The starting design is a helical minibinder of 90 residues, directed at a DUF3316 domain-containing protein from Vibrionaceae.

Target sequence: MLARCLLIASVSLSSLSSYATIDDSDLNDIKNSIEKSQDTMHYVRTVSGSIPVPMPKLNEDKPAYSYYEIVSYDIYNSQGGKRMIQAVITNHSGGGIALKPKQIKAYFSNNTYVEPTRIEQKGKFAQGETKSVTLYFGETDASIIGLLTRSY

Starting binder: ESLLTALLRRAVEALERGEPPERIALMVEVAGLVVQYEGKPIVFPLNLQRLAAEARQGADPEVILRKLREALRESREIDEREEAAEEANQ

Computed backbone of the complex, before any changes:
């Protein structure tokens, strides 16, 4: 399925190899070809970090304590069930640290709490630094409700 | 020049010429989809799909332009790193 979608998109992109003129018809063709892929991530909404997310009752579901603050985050999903968040996060501790999966969890519509399977970030957080990270949460039929950390 | 960089460059030029917000939004939206197809990391702080939504909502063109120029610079840096990596693998 993914290979067939890539072949269709590849043919469309190959026809635009010159890039000399990309008109509205070409743009819509590219969009339509890519949007139908089961793995294409689609933006859902932006959420403020100030909106509360329920803390899990079970200790094993709780994020590890940290000095990270969620400022805001953008939720993405795919038709194939992939879930992703792009989050703006502030480090309130000393510099030279990286966000770890156990320190941040997504809350899902089926009342589960899931740590990211992968985090992409540009380097480490300096003291007081605010920057963006990309969080991947695997595949599920459930929807992302929110994102939480746990303060000391 | 990658397709992503070409799309971002054309979006900047279109915005500088004062083309309609809907056309700018379409160009930026397609760039946000293309980056995923090409397997490139999404350029941060840029959420290109959110930026397209903001353009459709009538966000200040100068704010959109500033964000697009940042995306274009980062996309070019990625292109340069990939070119250097290919040369090293010869």
């Amino acid at each position: 399925m993914l290979a067939r979608c890539l072949l269709i998109a590849s043919v469309s992109l190959s026809s635009l190899s010159s890039y000399a003129t990309i008109d509205d018809s070409d743009l819509n063709d590219i969009k339509n070809s890519i949007e139908k892929s089961q793995d294409t991530m689609h933006y859902v909404r932006t959420v403020s970090g100030s909106i509360p997310v329920p803390m899990p009752k079970l200790n094993e579901d709780k994020p590890a304590y940290s000095y990270y603050e969620i400022v805001s985050y953008d939720i993405y999903n795919s038709q194939g069930g992939k879930r992703m968040i792009q989050a703006v996060i502030t480090n309130h501790s000393g510099g030279g640290i990286a966000l770890k999966p156990k320190q941040i969890k997504a809350y899902f519509s089926n009342n589960t709490y899931v740590e990211p399977t992968r985090i992409e970030q540009k380097g480490k957080f300096a003291q007081g630094e605010t920057k963006s990270v990309t969080l991947y949460f695997g595949e599920t039929d459930a929807s992302i409700i929110g994102l939480l950390t746990r303060s000391y | 020049e990658s397709l992503l960089t070409a799309l971002l460059r054309r979006a900047v030029e279109a915005l500088e010429r004062g083309e309609p917000p809907e056309r700018i939004a379409l160009m930026v939206e397609v760039a946000g989809l293309v980056v995923q197809y090409e397997g490139k990391p999404i350029v941060f702080p840029l959420n290109l799909q959110r930026l397209a939504a903001e353009a459709r909502q009538g966000a200040d063109p100068e704010v959109i332009l500033r964000k697009l120029r940042e995306a274009l610079r980062e996309s070019r840096e990625i292109d340069e790193r990939e070119e250097a990596a290919e040369e090293a693998n010869q």

Binder helix 1 lies along the target loop carrying Y19 and I22. Helix 2 runs beside the target helix bearing L27, I30, K31 and I34, and helix 3 meets the target's strands around Y43, D74 and Y76. All structures and binding changes here come from computational prediction, not measurement. Substitutions are always in the binder, and each variant is built on and compared with the baseline, the best design so far.

## F44Y

F44Y adds a hydroxyl to a helix 3 ring that rests against target S132. As a result, predicted affinity holds. The tyrosine also reaches target Q86 and V88, while binder R10 loses its hydrogen bond to the backbone of target I22. These changes may offset each other, and F44 stays.

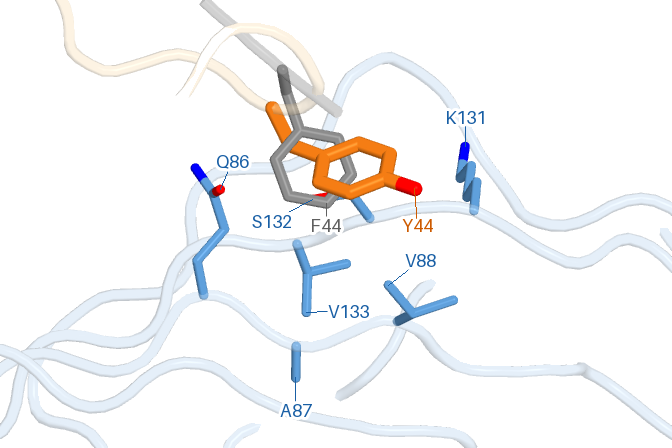
F44Y near target Q86, V88 and S132, with the old side chain gray, the new one orange and target residues blue. In every panel, a dashed line is a polar contact in that particular model; the description keeps to bonds found in a majority of the models.

## Y37T

Y37T shrinks a helix 2 side chain that touches target L6 and I34. The binder with Y37T is predicted to roughly match the baseline, which is kept. Threonine retains only the I34 contact, suggesting that the ring is dispensable.

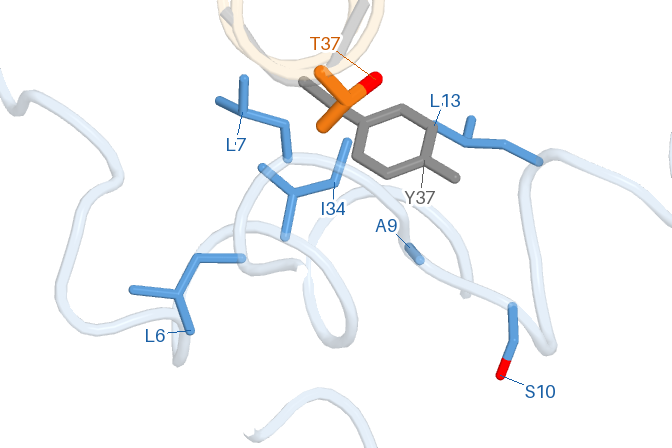
Y37T with target L6, L13 and I34.

## A6V

A6V enlarges a helix 1 residue facing target Y19. Upon substitution, the complex is expected to form about as readily. Valine only grazes target L16 and I22, binder R10 loses its hydrogen bond to I22, and binder R50 shifts its packing from target D74 to T46. The added bulk seems to bring no net benefit, and A6 stays.

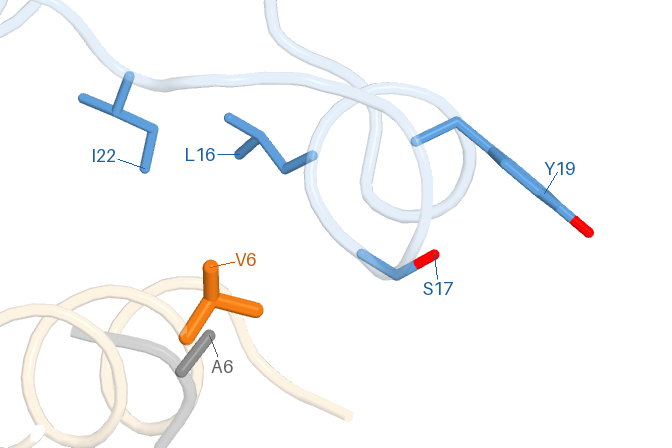
A6V with target L16, Y19 and I22.

## Q49M

Q49M replaces a helix 3 glutamine that leans on target Y43 and hydrogen-bonds to the target backbone at M41 and Y43. By prediction, it likely favors complex formation. Methionine brushes target M41, H42, Y43 and Y76, and binder L46 gains contact with M41. A flexible, nonpolar chain may suit this largely aromatic patch better than an amide. Q49M enters the baseline.

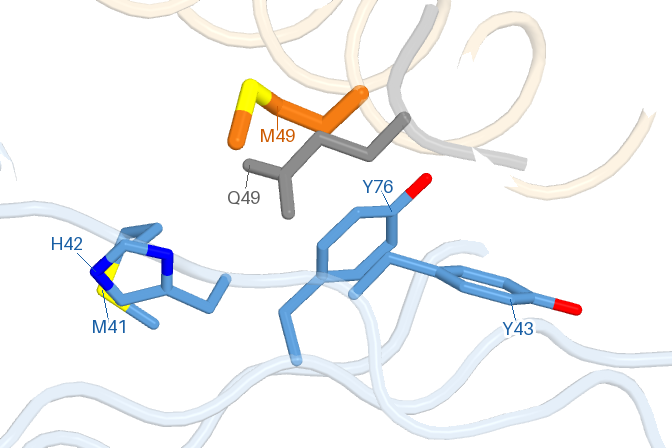
Q49M with target M41, H42, Y43 and Y76.

## A53L

A53L enlarges a helix 3 alanine set against target Y43. Bottom line: much poorer predicted binding. Leucine still touches Y43, but binder R50 loses its contact with that ring, and new contacts elsewhere do not compensate. Crowding is a plausible cause, and A53 stays.

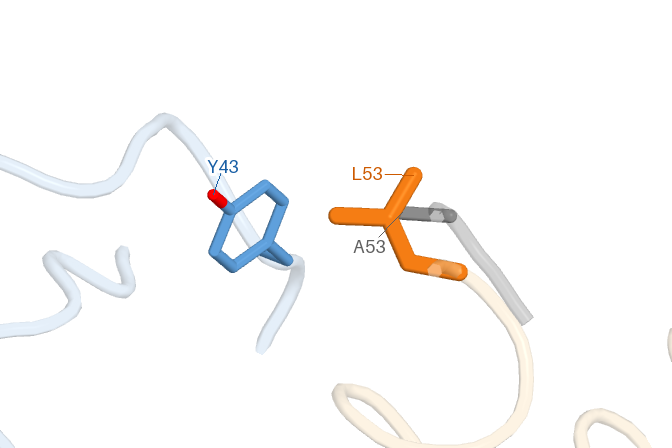
A53L beside target Y43.

## E29D

E29D shortens a helix 2 acid that lies along target K31, forms a salt bridge with it, and sits near the like-charged target E35. Computed binding verdict: worsened. Aspartate keeps both charge interactions but loses the packing against K31, and binder L46 parts from target M41. Glutamate's extra methylene probably supplies useful contact, and E29 stays.

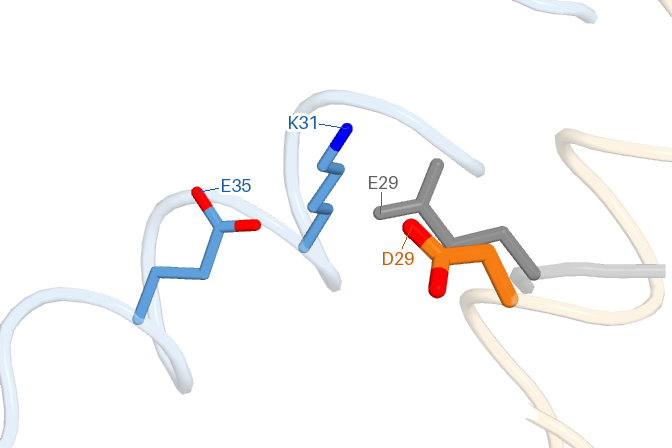
E29D with target K31 and E35.

## R10Q + I24V

R10Q replaces a helix 1 arginine that touches target I22 and hydrogen-bonds to its backbone. I24V trims a helix 2 residue with no consistent target contact. As a result of the pair, predicted affinity increases.

Glutamine hydrogen-bonds to the target backbone at A20 and I22 and nestles against T21 and I22, while binder V24 stays off the interface. Binder M27 now meets target L27, and binder L33 reaches target E35 and T40. An amide, able to both donate and accept hydrogen bonds, may suit this loop's backbone, but neither substitution is tested alone. Both join the baseline.

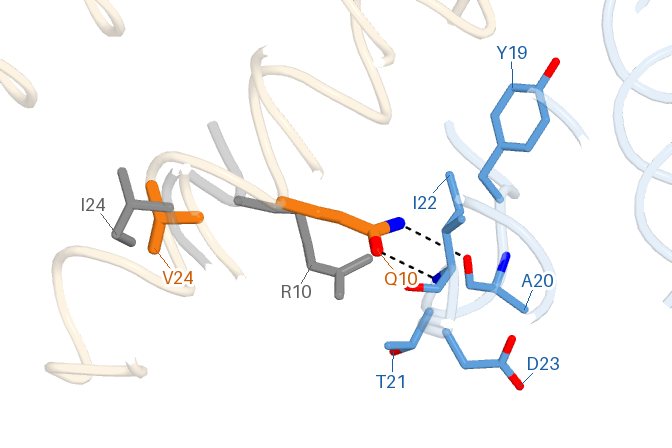
R10Q + I24V, with the target loop from Y19 to D23.

## R23N

R23N removes a helix 2 arginine that forms a salt bridge with target D24 and a hydrogen bond to the backbone of target I22. Upon substitution, the modelled complex forms far less readily. Asparagine makes no lasting contact, and packing at target T40 and H42 also disappears. It probably lacks both the reach and the charge needed here, so R23 stays.

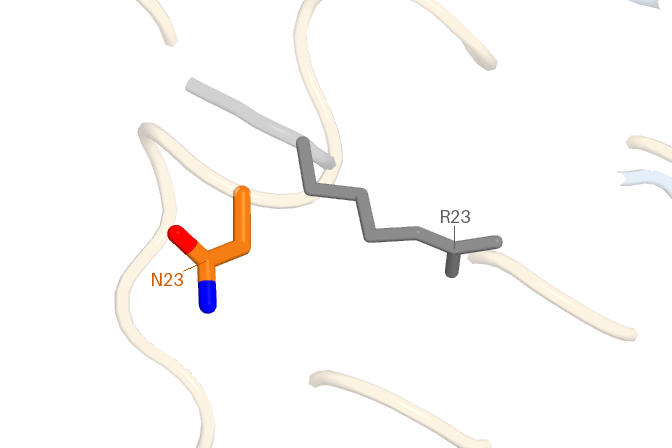
R23N, with the previous binder overlaid on the variant's pose.

## L46Y

L46Y puts a ring in place of a helix 3 leucine that contacts target M41 and Y76 and hydrogen-bonds to Y76 through its own backbone. The prediction is that this strongly disfavors complex formation. Tyrosine keeps those contacts and adds target M84, but binder L33 and Q36 lose target T40, and binder M49 loses target H42. The larger ring may push neighboring surfaces apart. L46 stays.

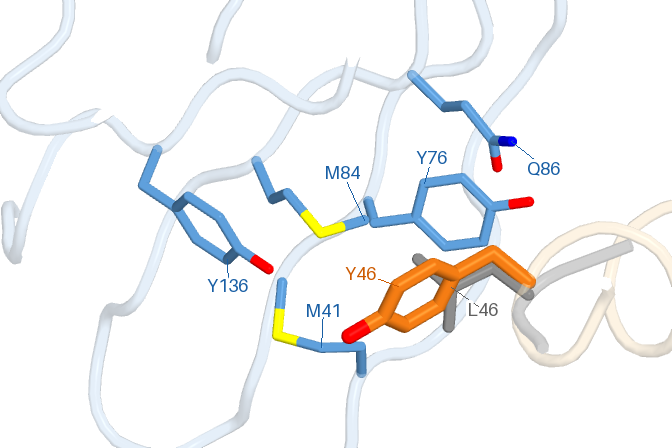
L46Y with target M41, Y76 and M84.

## L7M + M49D

L7M changes a helix 1 contact with target I22, and M49D changes a helix 3 contact with target H42. Bottom line on the pair: far poorer computed binding. The binder cannot be placed reliably, so its contacts are unknown. Burying a carboxylate at a largely nonpolar patch could be costly, though L7M may contribute too. Neither is kept.

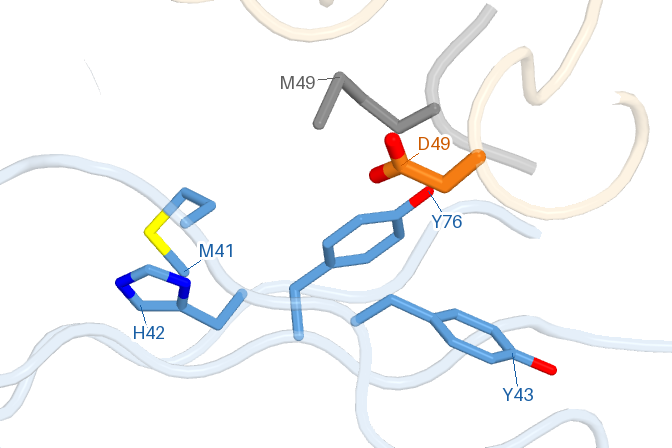
M49D with target M41, H42, Y43 and Y76.

## P45G

P45G replaces a helix 3 proline that has no persistent contact with the target. Predicted binding verdict: improved. Glycine has none either, so contacts do not explain the gain. A freer backbone might help the adjacent binder L46 settle. P45G enters the baseline.

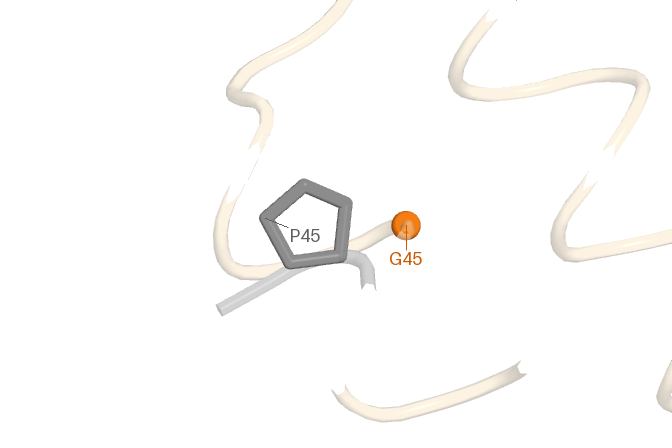
P45G, with no target residue close enough to show.

## Y37L + R50N

Y37L replaces the helix 2 ring touching target I34. R50N replaces a helix 3 arginine that lies against target Y43 and D74 and forms a salt bridge with the latter. As a result of the pair, predicted affinity drops sharply.

Leucine still meets I34, but asparagine offers only a hydrogen bond to D74. Binder L33 loses target E35 and T40, and binder L46 loses target M41. Since position 37 tolerates threonine in the starting design, R50N is the likelier cause, although it is not isolated. The baseline stands.

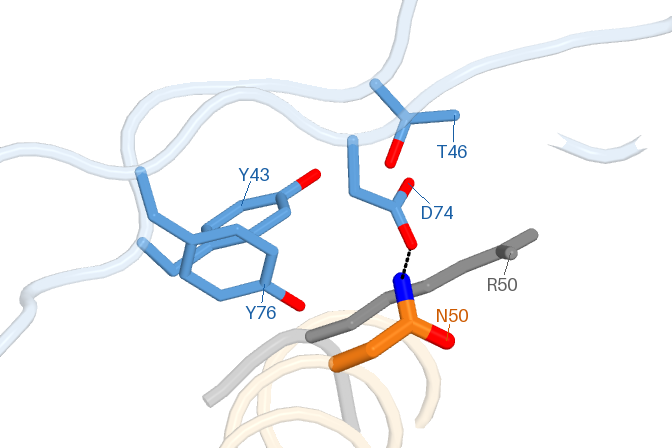
R50N with target Y43, T46, D74 and Y76.

## L46E

L46E puts an acid where leucine meets target M41 and Y76. The binder with L46E is predicted to underperform the baseline by a wide margin, and no reliable pose emerges. Together with L46Y, this suggests that the site needs both nonpolar character and moderate size. L46 stays.

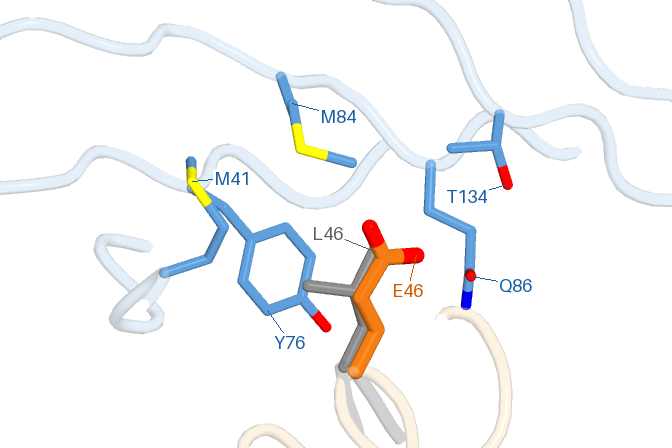
L46E overlaid on the baseline pose, with target M41, Y76 and M84.

## Q36V

Q36V replaces a helix 2 glutamine that touches target T40 and M41 and hydrogen-bonds to the M41 backbone. It is expected to strongly disfavor complex formation. Valine only skims target Q38, and binder M49 loses target H42. A short side chain with no amide probably cannot hold this loop, and Q36 stays.

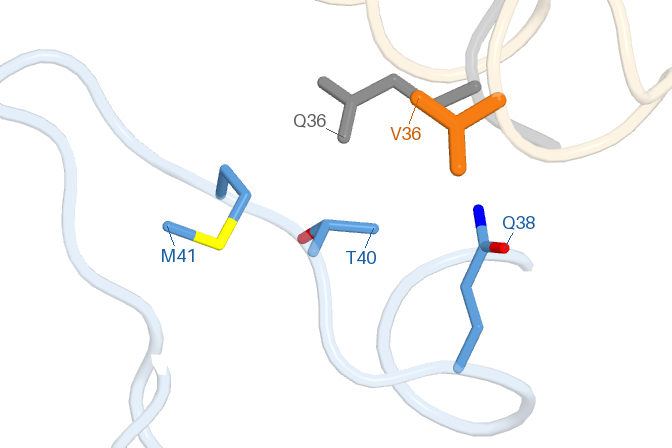
Q36V with target Q38, T40 and M41.

## V30L

V30L lengthens a helix 2 residue seated against target L27 and I30. Upon substitution, the complex is predicted to form less readily. Leucine keeps only I30. Binder L7 loses target I22, and binder Q10 loses its contacts with target A20 and T21. The extra length may shift the binder enough to loosen helix 1, and V30 stays.

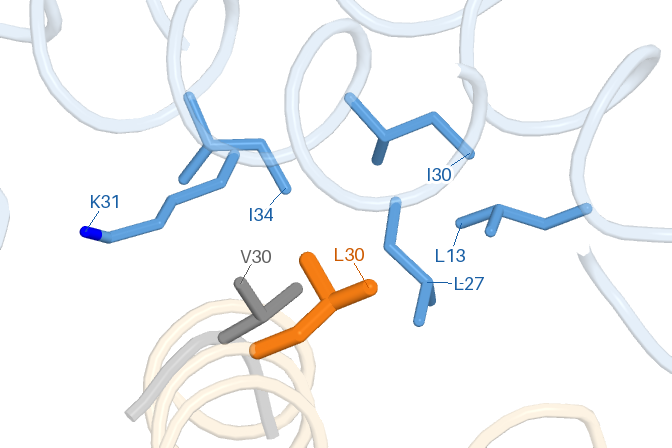
V30L with target L27, I30, K31 and I34.

## Final design

The best design carries R10Q + I24V + P45G + Q49M and is predicted to bind far better than the start, with a confidently modelled interface.

Final binder: ESLLTALLRQAVEALERGEPPERVALMVEVAGLVVQYEGKPIVFGLNLMRLAAEARQGADPEVILRKLREALRESREIDEREEAAEEANQ

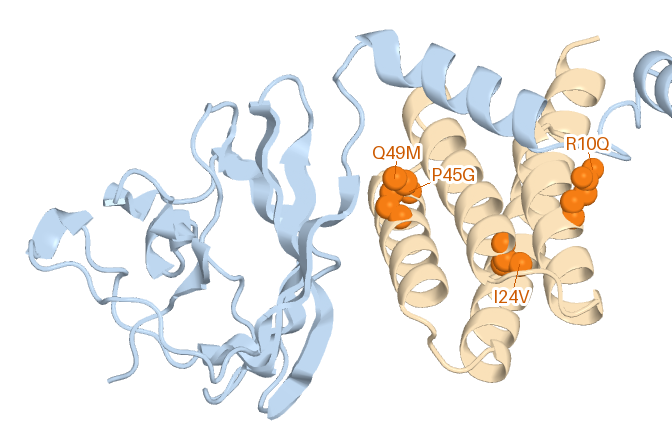
The final complex, with the target pale blue, the binder pale orange and side chains that differ from the start as orange spheres.

## What this target wants

The predictions favor long, charged side chains opposite the target's charges: binder R23 at target D24, binder E29 at target K31 and, on paired evidence only, binder R50 at target D74. Along the target's loops they favor glutamines that hydrogen-bond to the backbone, clearly at binder position 36 and probably at 10.

For nonpolar contacts, the predictions favor a close fit in size, with valine at binder position 30, leucine at 46, methionine at 49 and alanine at 53. Glycine is preferred to proline at 45, while positions 6, 37 and 44 tolerate the single substitutions tried. The changes to avoid in the binder are extra bulk at 30, 46 or 53, shorter side chains at 23, 29, 36 and probably 50, and negative charge at 46 and probably 49.